User: The target is a gammaproteobacterial acetyltransferase: MTNHIIAEATLTDLNAITQLLTVLFTQEADFEPQPEKQMHAVSDILRHPDKGHFLLIKHQSKVVGVVSLLYLTSTAMGGKVALLEDMVIAEQHRGKGFGSALLSAAVNFARQQGCLRITLLTDADNAIAQKMYQDEGFTHSAMIPMRLILDT
The starting design is a 90-residue minibinder: SLAEIERVLDKAIFAAWLTSDHIDAAEELKAGEPHKARAQLDSARVNLKEFTKLFARYKKLSKAAGLPAEFARELQVLLNKLQEKIRANS

Backbone model:
Amino acid sequence: MTNHIIAEATLTDLNAITQLLTVLFTQEADFEPQPEKQMHAVSDILRHPDKGHFLLIKHQSKVVGVVSLLYLTSTAMGGKVALLEDMVIAEQHRGKGFGSALLSAAVNFARQQGCLRITLLTDADNAIAQKMYQDEGFTHSAMIPMRLILDT
Amino acid sequence: SLAEIERVLDKAIFAAWLTSDHIDAAEELKAGEPHKARAQLDSARVNLKEFTKLFARYKKLSKAAGLPAEFARELQVLLNKLQEKIRANS
């Protein structure tokens, strides 16, 4: 049995979260990590639970994975919904069920927060992740995401 | 003002993050490049002093403004943890 603890993140987890997100973003072909900007965004979420939450999975007292829930008001649903983002498990801890455990906890947490729907984006060619989401009850959306990058 | 309190809090959080980052770098370098590890630990100590100062200022300002104590308690836990890690790597 693989022992783990799932917990709501606090400011004490800021560095661990930022390090895990840096690994995730470094794997993007067109992305240069900006750890200070990412730390500021994580801190903002941690200080404002109405904007979202981070959930952590810990193994042997170390943070080995993180997921974020970001909240919106949906006019279509008539209430609060969540975007599930930034799901990452540290490389040396993958393949041990930590991702599935963290995902199930995030779904339960979103339900407890009063969320009516959870939406996530996943790579079209990542069948392993898609299977994990489908096992939790996610289904494919007919919608296609489109992005426009805005300068600040 | 609330704007000053937020600015002090942002600076405190940044100093704590830099402290953590320097400690992690020191731990990574310790076996292969111990002189670089010691330099990183010195940088962690500088940033810890800055965090300590800013946290004390935040505590005073937030208390005077009647703000909830929850983030001050979280920062105290973080300060204790960073002090312990620096001590363990000294």
């Amino acid at each position: 049995m693989t022992n783990h603890i799932i917990a709501e993140a606090t400011l004490t987890d800021l560095n661990a979260i930022t390090q895990l997100l840096t690994v995730l973003f470094t794997q993007e072909a067109d992305f240069e990590p900006q750890p200070e900007k990412q730390m500021h965004a994580v801190s903002d979420i941690l200080r404002h639970p109405d904007k979202g939450h981070f959930l952590l999975i810990k193994h042997q007292s170390k943070v080995v994975g993180v997921v974020s829930l970001l909240y919106l008001t949906s006019t279509a649903m008539g209430g609060k919904v969540a975007l599930l983002e930034d799901m990452v498990i540290a490389e040396q801890h993958r393949g041990k069920g930590f991702g599935s455990a963290l995902l199930s906890a995030a779904v339960n947490f979103a339900r407890q927060q009063g969320c009516l729907r959870i939406t996530l984006l996943t790579d079209a060619d990542n069948a392993i992740a898609q299977k994990m989401y489908q096992d939790e009850g996610f289904t494919h959306s007919a919608m296609i995401p489109m992005r426009l990058i805005l300068d600040t | 003002s609330l704007a000053e309190i937020e600015r002090v809090l942002d600076k405190a959080i940044f100093a704590a993050w830099l402290t953590s980052d320097h400690i992690d770098a020191a731990e990574e370098l310790k076996a292969g490049e111990p002189h670089k590890a010691r330099a990183q630990l010195d940088s962690a100590r500088v940033n810890l002093k800055e965090f300590t100062k800013l946290f004390a200022r935040y505590k005073k300002l937030s208390k005077a403004a009647g703000l909830p104590a929850e983030f001050a308690r979280e920062l105290q836990v973080l300060l204790n943890k960073l002090q312990e890690k620096i001590r363990a790597n000294s």
Where do they meet?

Reply: Binder helices 1 and 3 face a mostly helical site within target stretches T10 to Q19 and P35 to P49. All structures and binding effects here are computed, not measured.

User: Binder K81, on helix 3, grazes target T12. Would you keep the K81->Q variant or drop it?

Reply: Keep it as the running best; predicted binding improves. Glutamine also just grazes T12, so the contacts don't explain the gain.

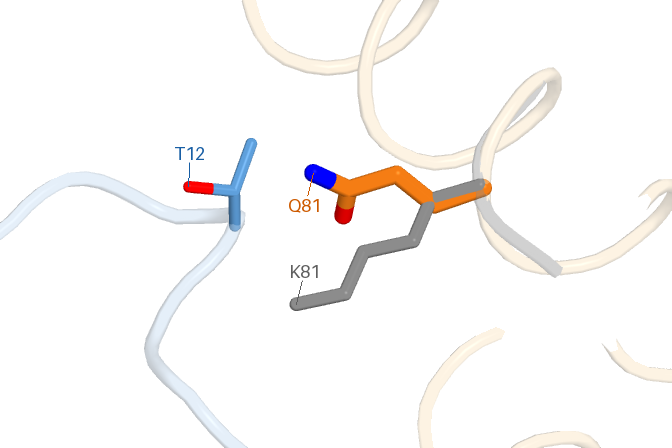
K81->Q beside target T12, with the old side chain gray, the new one orange and target residues blue. Here and below, any dashes link polar atoms that lie close in one sampled model; the discussion ignores those that don't recur across predictions.

User: On helix 1, I13 rests against target L11 and R47, and D24 hydrogen-bonds to target N15 and Q19. How does I13->L with D24->Q look for binding?

Reply: Poor; predicted binding deteriorates, so neither stays. No reliable pose emerges, and either replacement could be responsible.

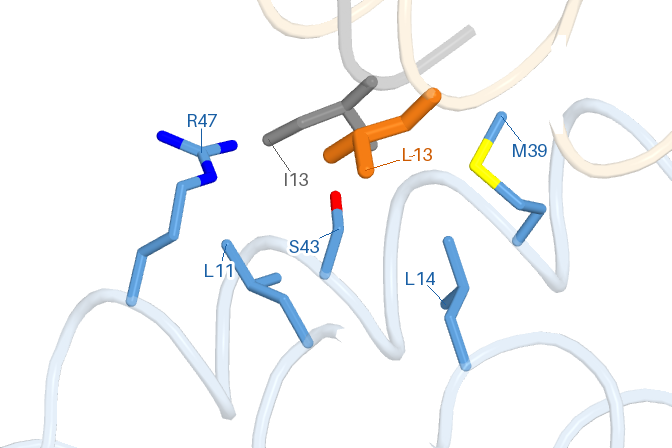
I13->L among target L11, L14, M39, S43 and R47.

User: E70, on helix 3, has no lasting target contact. Is E70->R a neutral change?

Reply: No, it's predicted to be beneficial and joins the running best. Arginine finds no steady partner either, leaving the reason unclear.

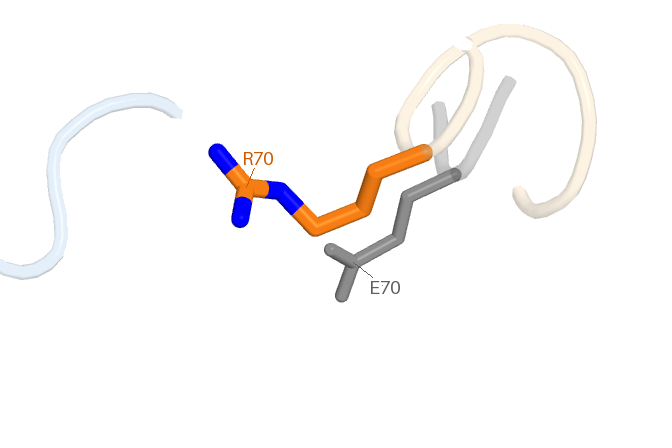
E70->R, with no target residue close enough to draw.

User: L9, on helix 1, lies against target R47. Would you keep L9->Y or drop it?

Reply: Drop it; modelled binding suffers badly. The binder cannot be placed confidently, perhaps because a rigid ring fits poorly beside R47.

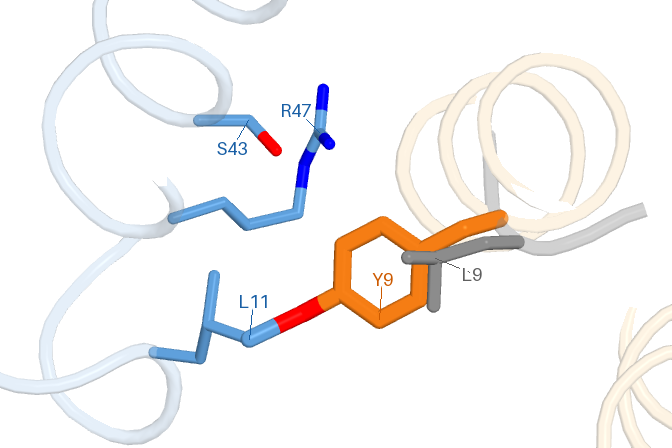
L9->Y near target L11, S43 and R47.

User: F14 on helix 1 contacts target E36 and M39, and F71 on helix 3 contacts target L11 and R47. How does F14->K with F71->I look?

Reply: Very promising: predicted binding improves greatly, and both carry forward. K14 retains both contacts and adds a salt bridge to E36, while I71 keeps only R47. Binder S20 gains a hydrogen bond to target N15, and binder R70 one to the R47 backbone. Pairing opposite charges may help, but neither replacement can be credited alone.

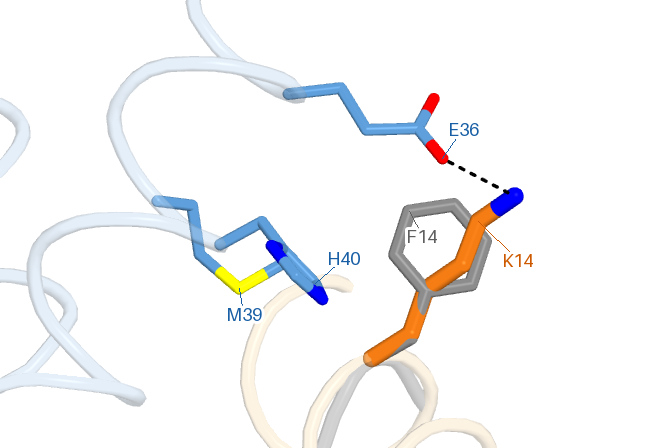
F14->K beside target E36, M39 and H40.

User: A39 and S62, on helix 2, lack steady target contacts. Is A39->K with S62->Q neutral for binding?

Reply: Yes, neutral in the predictions, so the running best stands. Neither new residue engages the target, probably because this helix lies outside the interface.

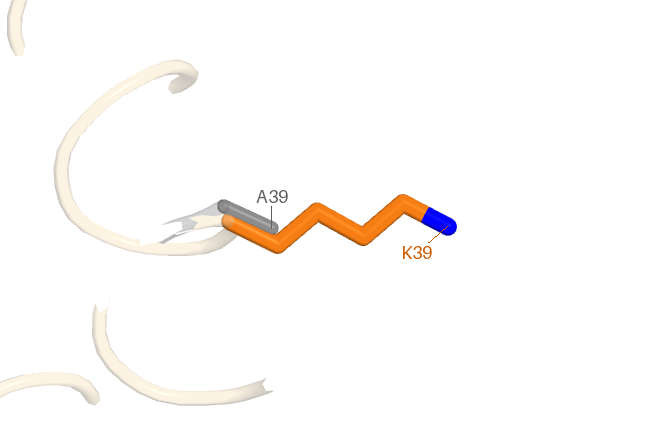
A39->K, with no target residue within drawing range.

User: W17, on helix 1, hydrogen-bonds to target N15 and nestles against it and target P35, E36 and M39. Keep W17->R or drop it?

Reply: Drop it; expected binding suffers severely, with no dependable pose. A flexible, charged side chain probably cannot replace the broad indole ring.

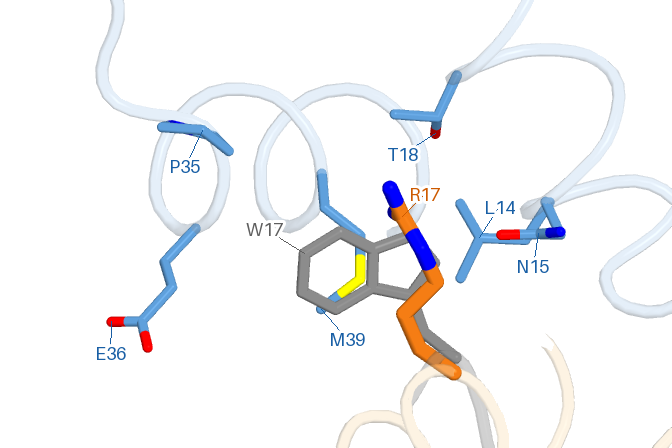
W17->R among target N15, P35, E36 and M39.

User: On helix 1, D21 brushes target N15, while D24 hydrogen-bonds to target N15 and Q19. How does D21->H with D24->S look?

Reply: Unremarkable, with predicted binding about unchanged; neither is adopted. H21 brushes N15, and S24 bonds only to N15. Binder W17 and S20 lose their N15 hydrogen bonds, though W17 gains packing against target L14, which may compensate.

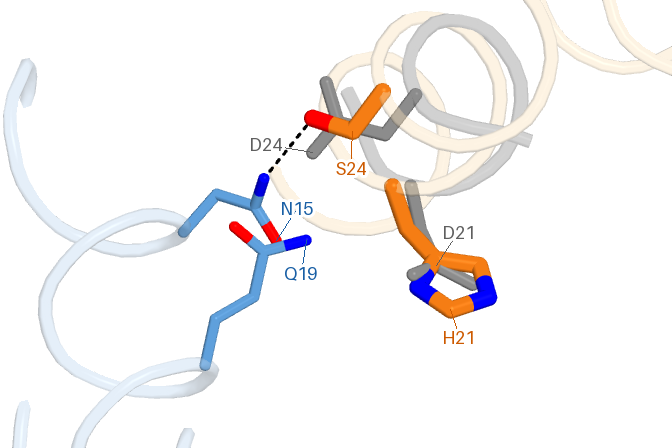
D21->H and D24->S beside target N15 and Q19.

User: Binder I13 now sits against target S43 and R47. Is I13->V neutral?

Reply: Yes, it's computed to be neutral, and isoleucine stays. The smaller valine only skims target L14, M39 and S43, suggesting tight packing here is dispensable.

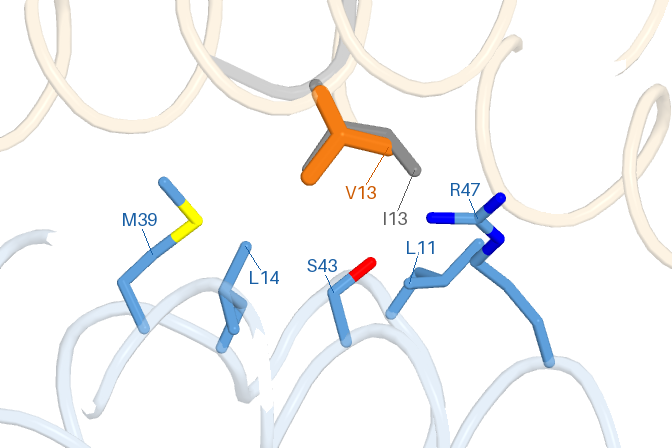
I13->V among target L11, L14, M39, S43 and R47.

User: Binder L9 leans on target R47, and binder D21 grazes target N15. Would you keep L9->R with D21->I?

Reply: Keep both in the running best; predicted binding improves. R9 lies against R47 despite their like charges, and I21 hardly reaches N15. Binder E6 loses its R47 salt bridge, and binder S20 its N15 hydrogen bond. These contacts don't account for the improvement.

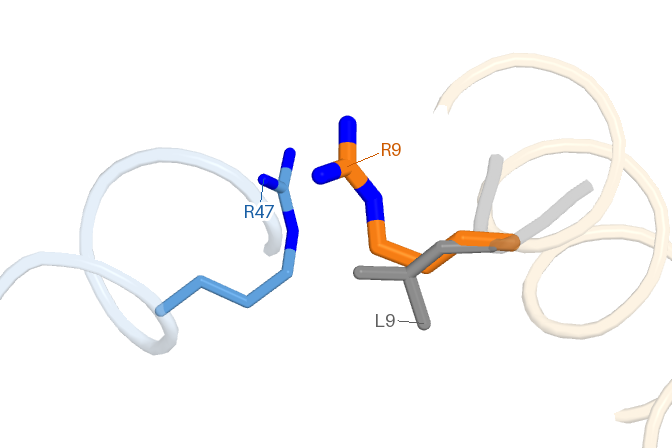
L9->R beside target R47.

User: Binder K14 touches target M39 and forms a salt bridge with target E36. How does K14->Y look?

Reply: Unremarkable; modelled binding holds level, and lysine stays. Tyrosine packs against E36 alone, so the salt bridge appears replaceable.

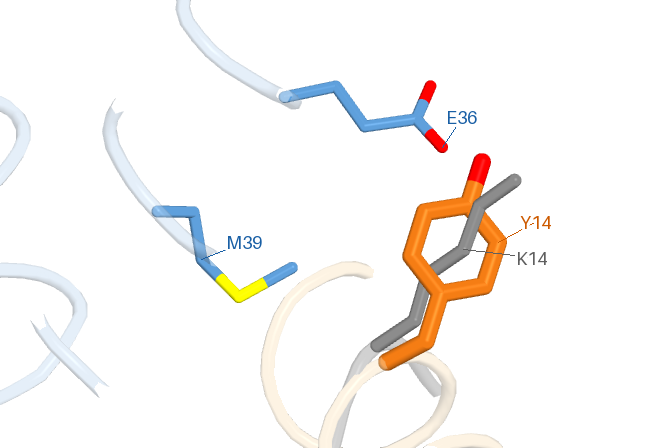
K14->Y beside target E36 and M39.

User: E74, on helix 3, contacts target T10 and L11 and hydrogen-bonds to the L11 backbone. Is E74->Q neutral?

Reply: Yes, neutral by prediction, so glutamate remains. Glutamine makes the same contacts, suggesting that the hydrogen bond needs no charge.

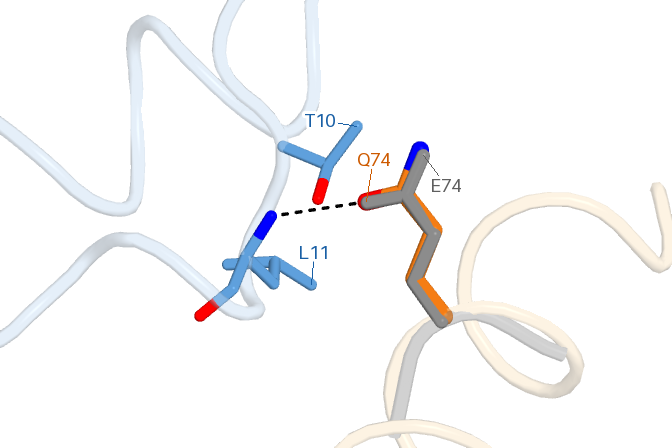
E74->Q beside target T10 and L11.

User: D10, on helix 1, forms a salt bridge with target R47, while binder E74 bonds to the target L11 backbone. Keep D10->Y with E74->H, or drop them?

Reply: Drop them; predicted binding suffers heavily, and the pose becomes uncertain. Either ring might disrupt a polar contact, but their effects can't be separated.

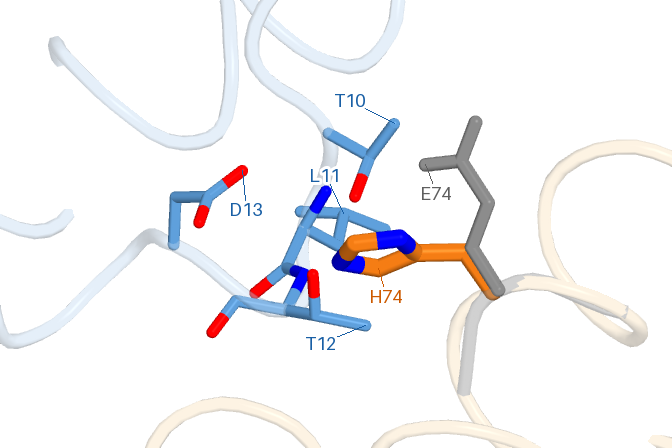
E74->H, overlaid on the earlier design's pose, near target T10, L11, T12 and D13.

User: On helix 3, R70 now hydrogen-bonds to the backbone of target L46 and R47 and touches target P49, while L75 meets target L11. How does R70->P with L75->V look?

Reply: Very poor; computed binding deteriorates sharply, so both are dropped. No trustworthy pose emerges. Proline cannot donate those hydrogen bonds and may distort the helix, while valine may fall short of L11.

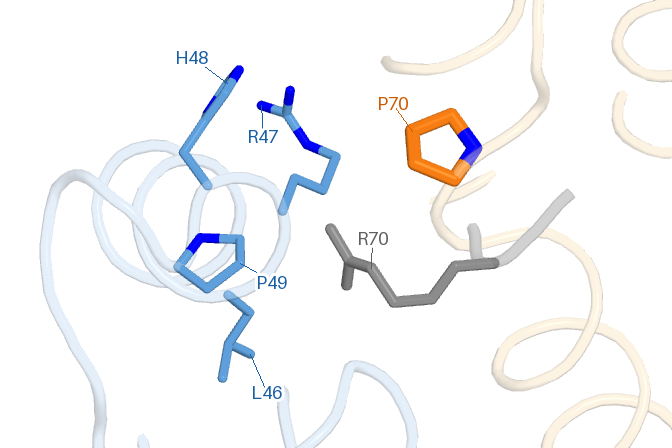
R70->P, overlaid on the earlier design's pose, near target L46, R47, H48 and P49.

User: Binder I13 now only skims target L11, L14, M39, S43 and R47. Is I13->L alone neutral?

Reply: Yes, predicted binding is similar, and isoleucine stays. Leucine settles against target L14, binder D10 gains contact with target H40, and binder K14 loses target M39. This hints that D24->Q caused the earlier pair's decline, although the surrounding sequence differs.

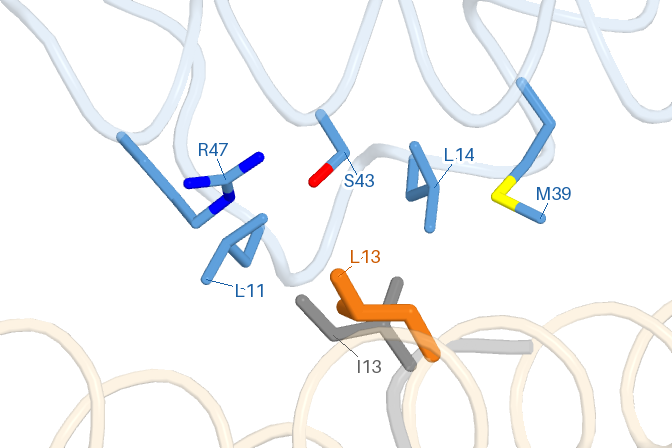
I13->L among target L11, L14, M39, S43 and R47.

User: Binder K14 pairs with target E36 and touches target M39, and binder Q81 now rests on target T12. Would you keep K14->A with Q81->T?

Reply: Drop them; expected binding suffers. A14 only brushes target E36, M39 and H40, and T81 has no steady partner. Lost reach at either position could be the cause.

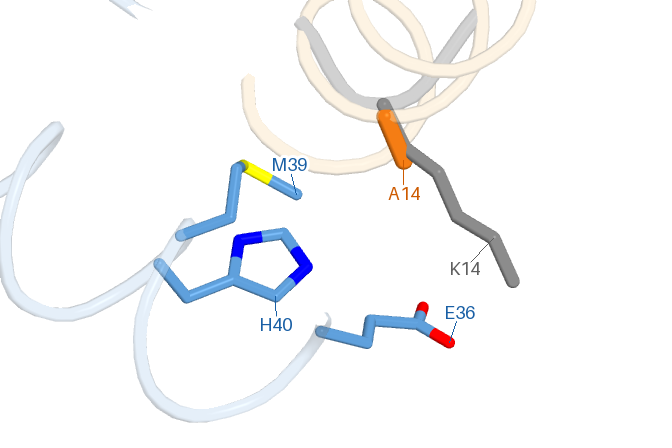
K14->A beside target E36, M39 and H40.

User: How does I13->W look, given isoleucine's light contacts with target L11, L14, M39, S43 and R47?

Reply: Very poor; predicted binding falls steeply, so isoleucine remains. The complex has no reliable arrangement, probably because a space that accepts valine or leucine cannot hold tryptophan.

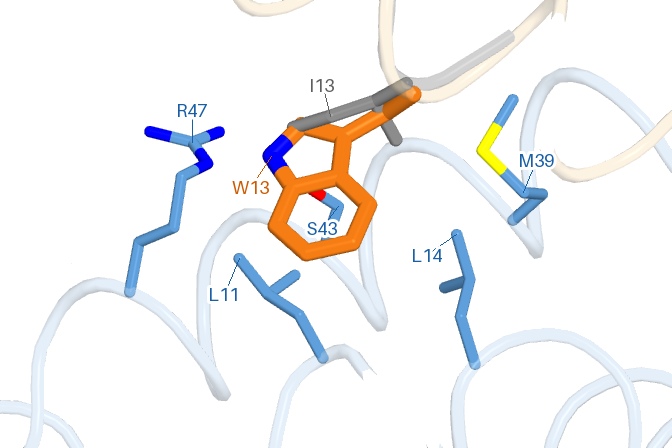
I13->W, overlaid on the earlier design's pose, among target L11, L14, M39, S43 and R47.

User: Binder W17 covers target N15, P35, E36 and M39, hydrogen-bonding to N15. Is W17->H neutral?

Reply: No, it's predicted to be detrimental, and tryptophan stays. Histidine touches target N15, T18 and M39 but loses P35, E36 and the hydrogen bond, while binder I13 gains packing against target L11. The smaller ring likely covers too little surface.

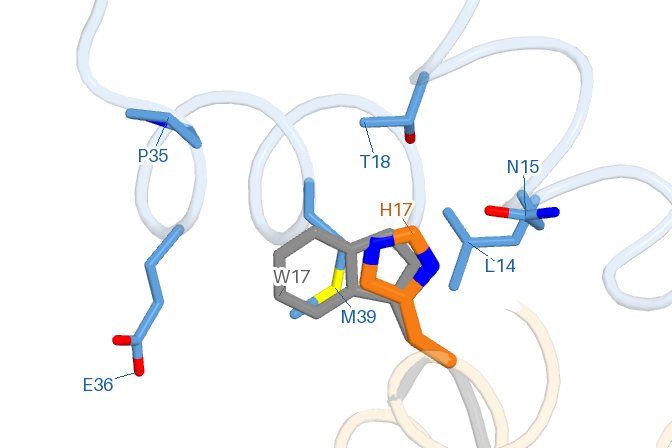
W17->H among target N15, T18, P35, E36 and M39.

User: Which variant is best overall?

Reply: The one combining L9->R, F14->K, D21->I, E70->R, F71->I and K81->Q, which has a confidently modelled interface and far better predicted binding than the start: SLAEIERVRDKAIKAAWLTSIHIDAAEELKAGEPHKARAQLDSARVNLKEFTKLFARYKKLSKAAGLPARIARELQVLLNQLQEKIRANS

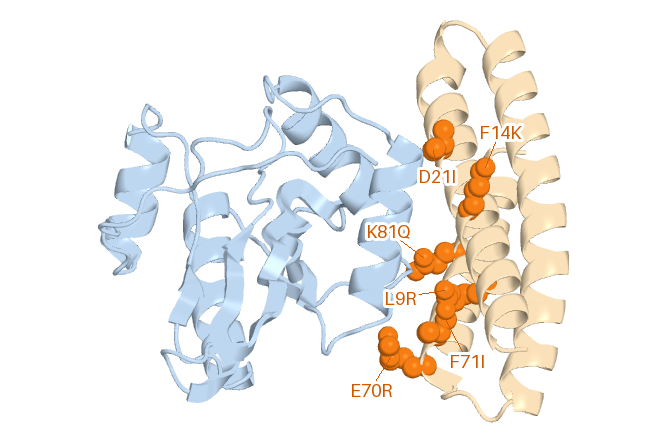
The final complex, with the target pale blue, the binder pale orange and side chains differing from the start as orange spheres.

User: What does this target want from a binder?

Reply: On helix 1, the predictions favor tryptophan at 17, spanning target N15, P35, E36 and M39, and lysine or tyrosine at 14, reaching E36. Position 13 suits a modest aliphatic side chain. Binder D10 and R9 meet target R47, while binder S20 and D24 offer small polar groups to N15.

On helix 3, they favor arginine at 70, by the backbone of target L46 and R47, and glutamate or glutamine at 74 for the target L11 backbone. Binder I71 packs against R47 and binder L75 against L11, while binder V77, L78 and Q81 cover target T12.

They argue against bulky rings at 9 and 13, and against arginine or histidine at 17. D24->Q, D10->Y, E74->H, R70->P, L75->V, K14->A and Q81->T also warrant caution, though each is seen only in a pair.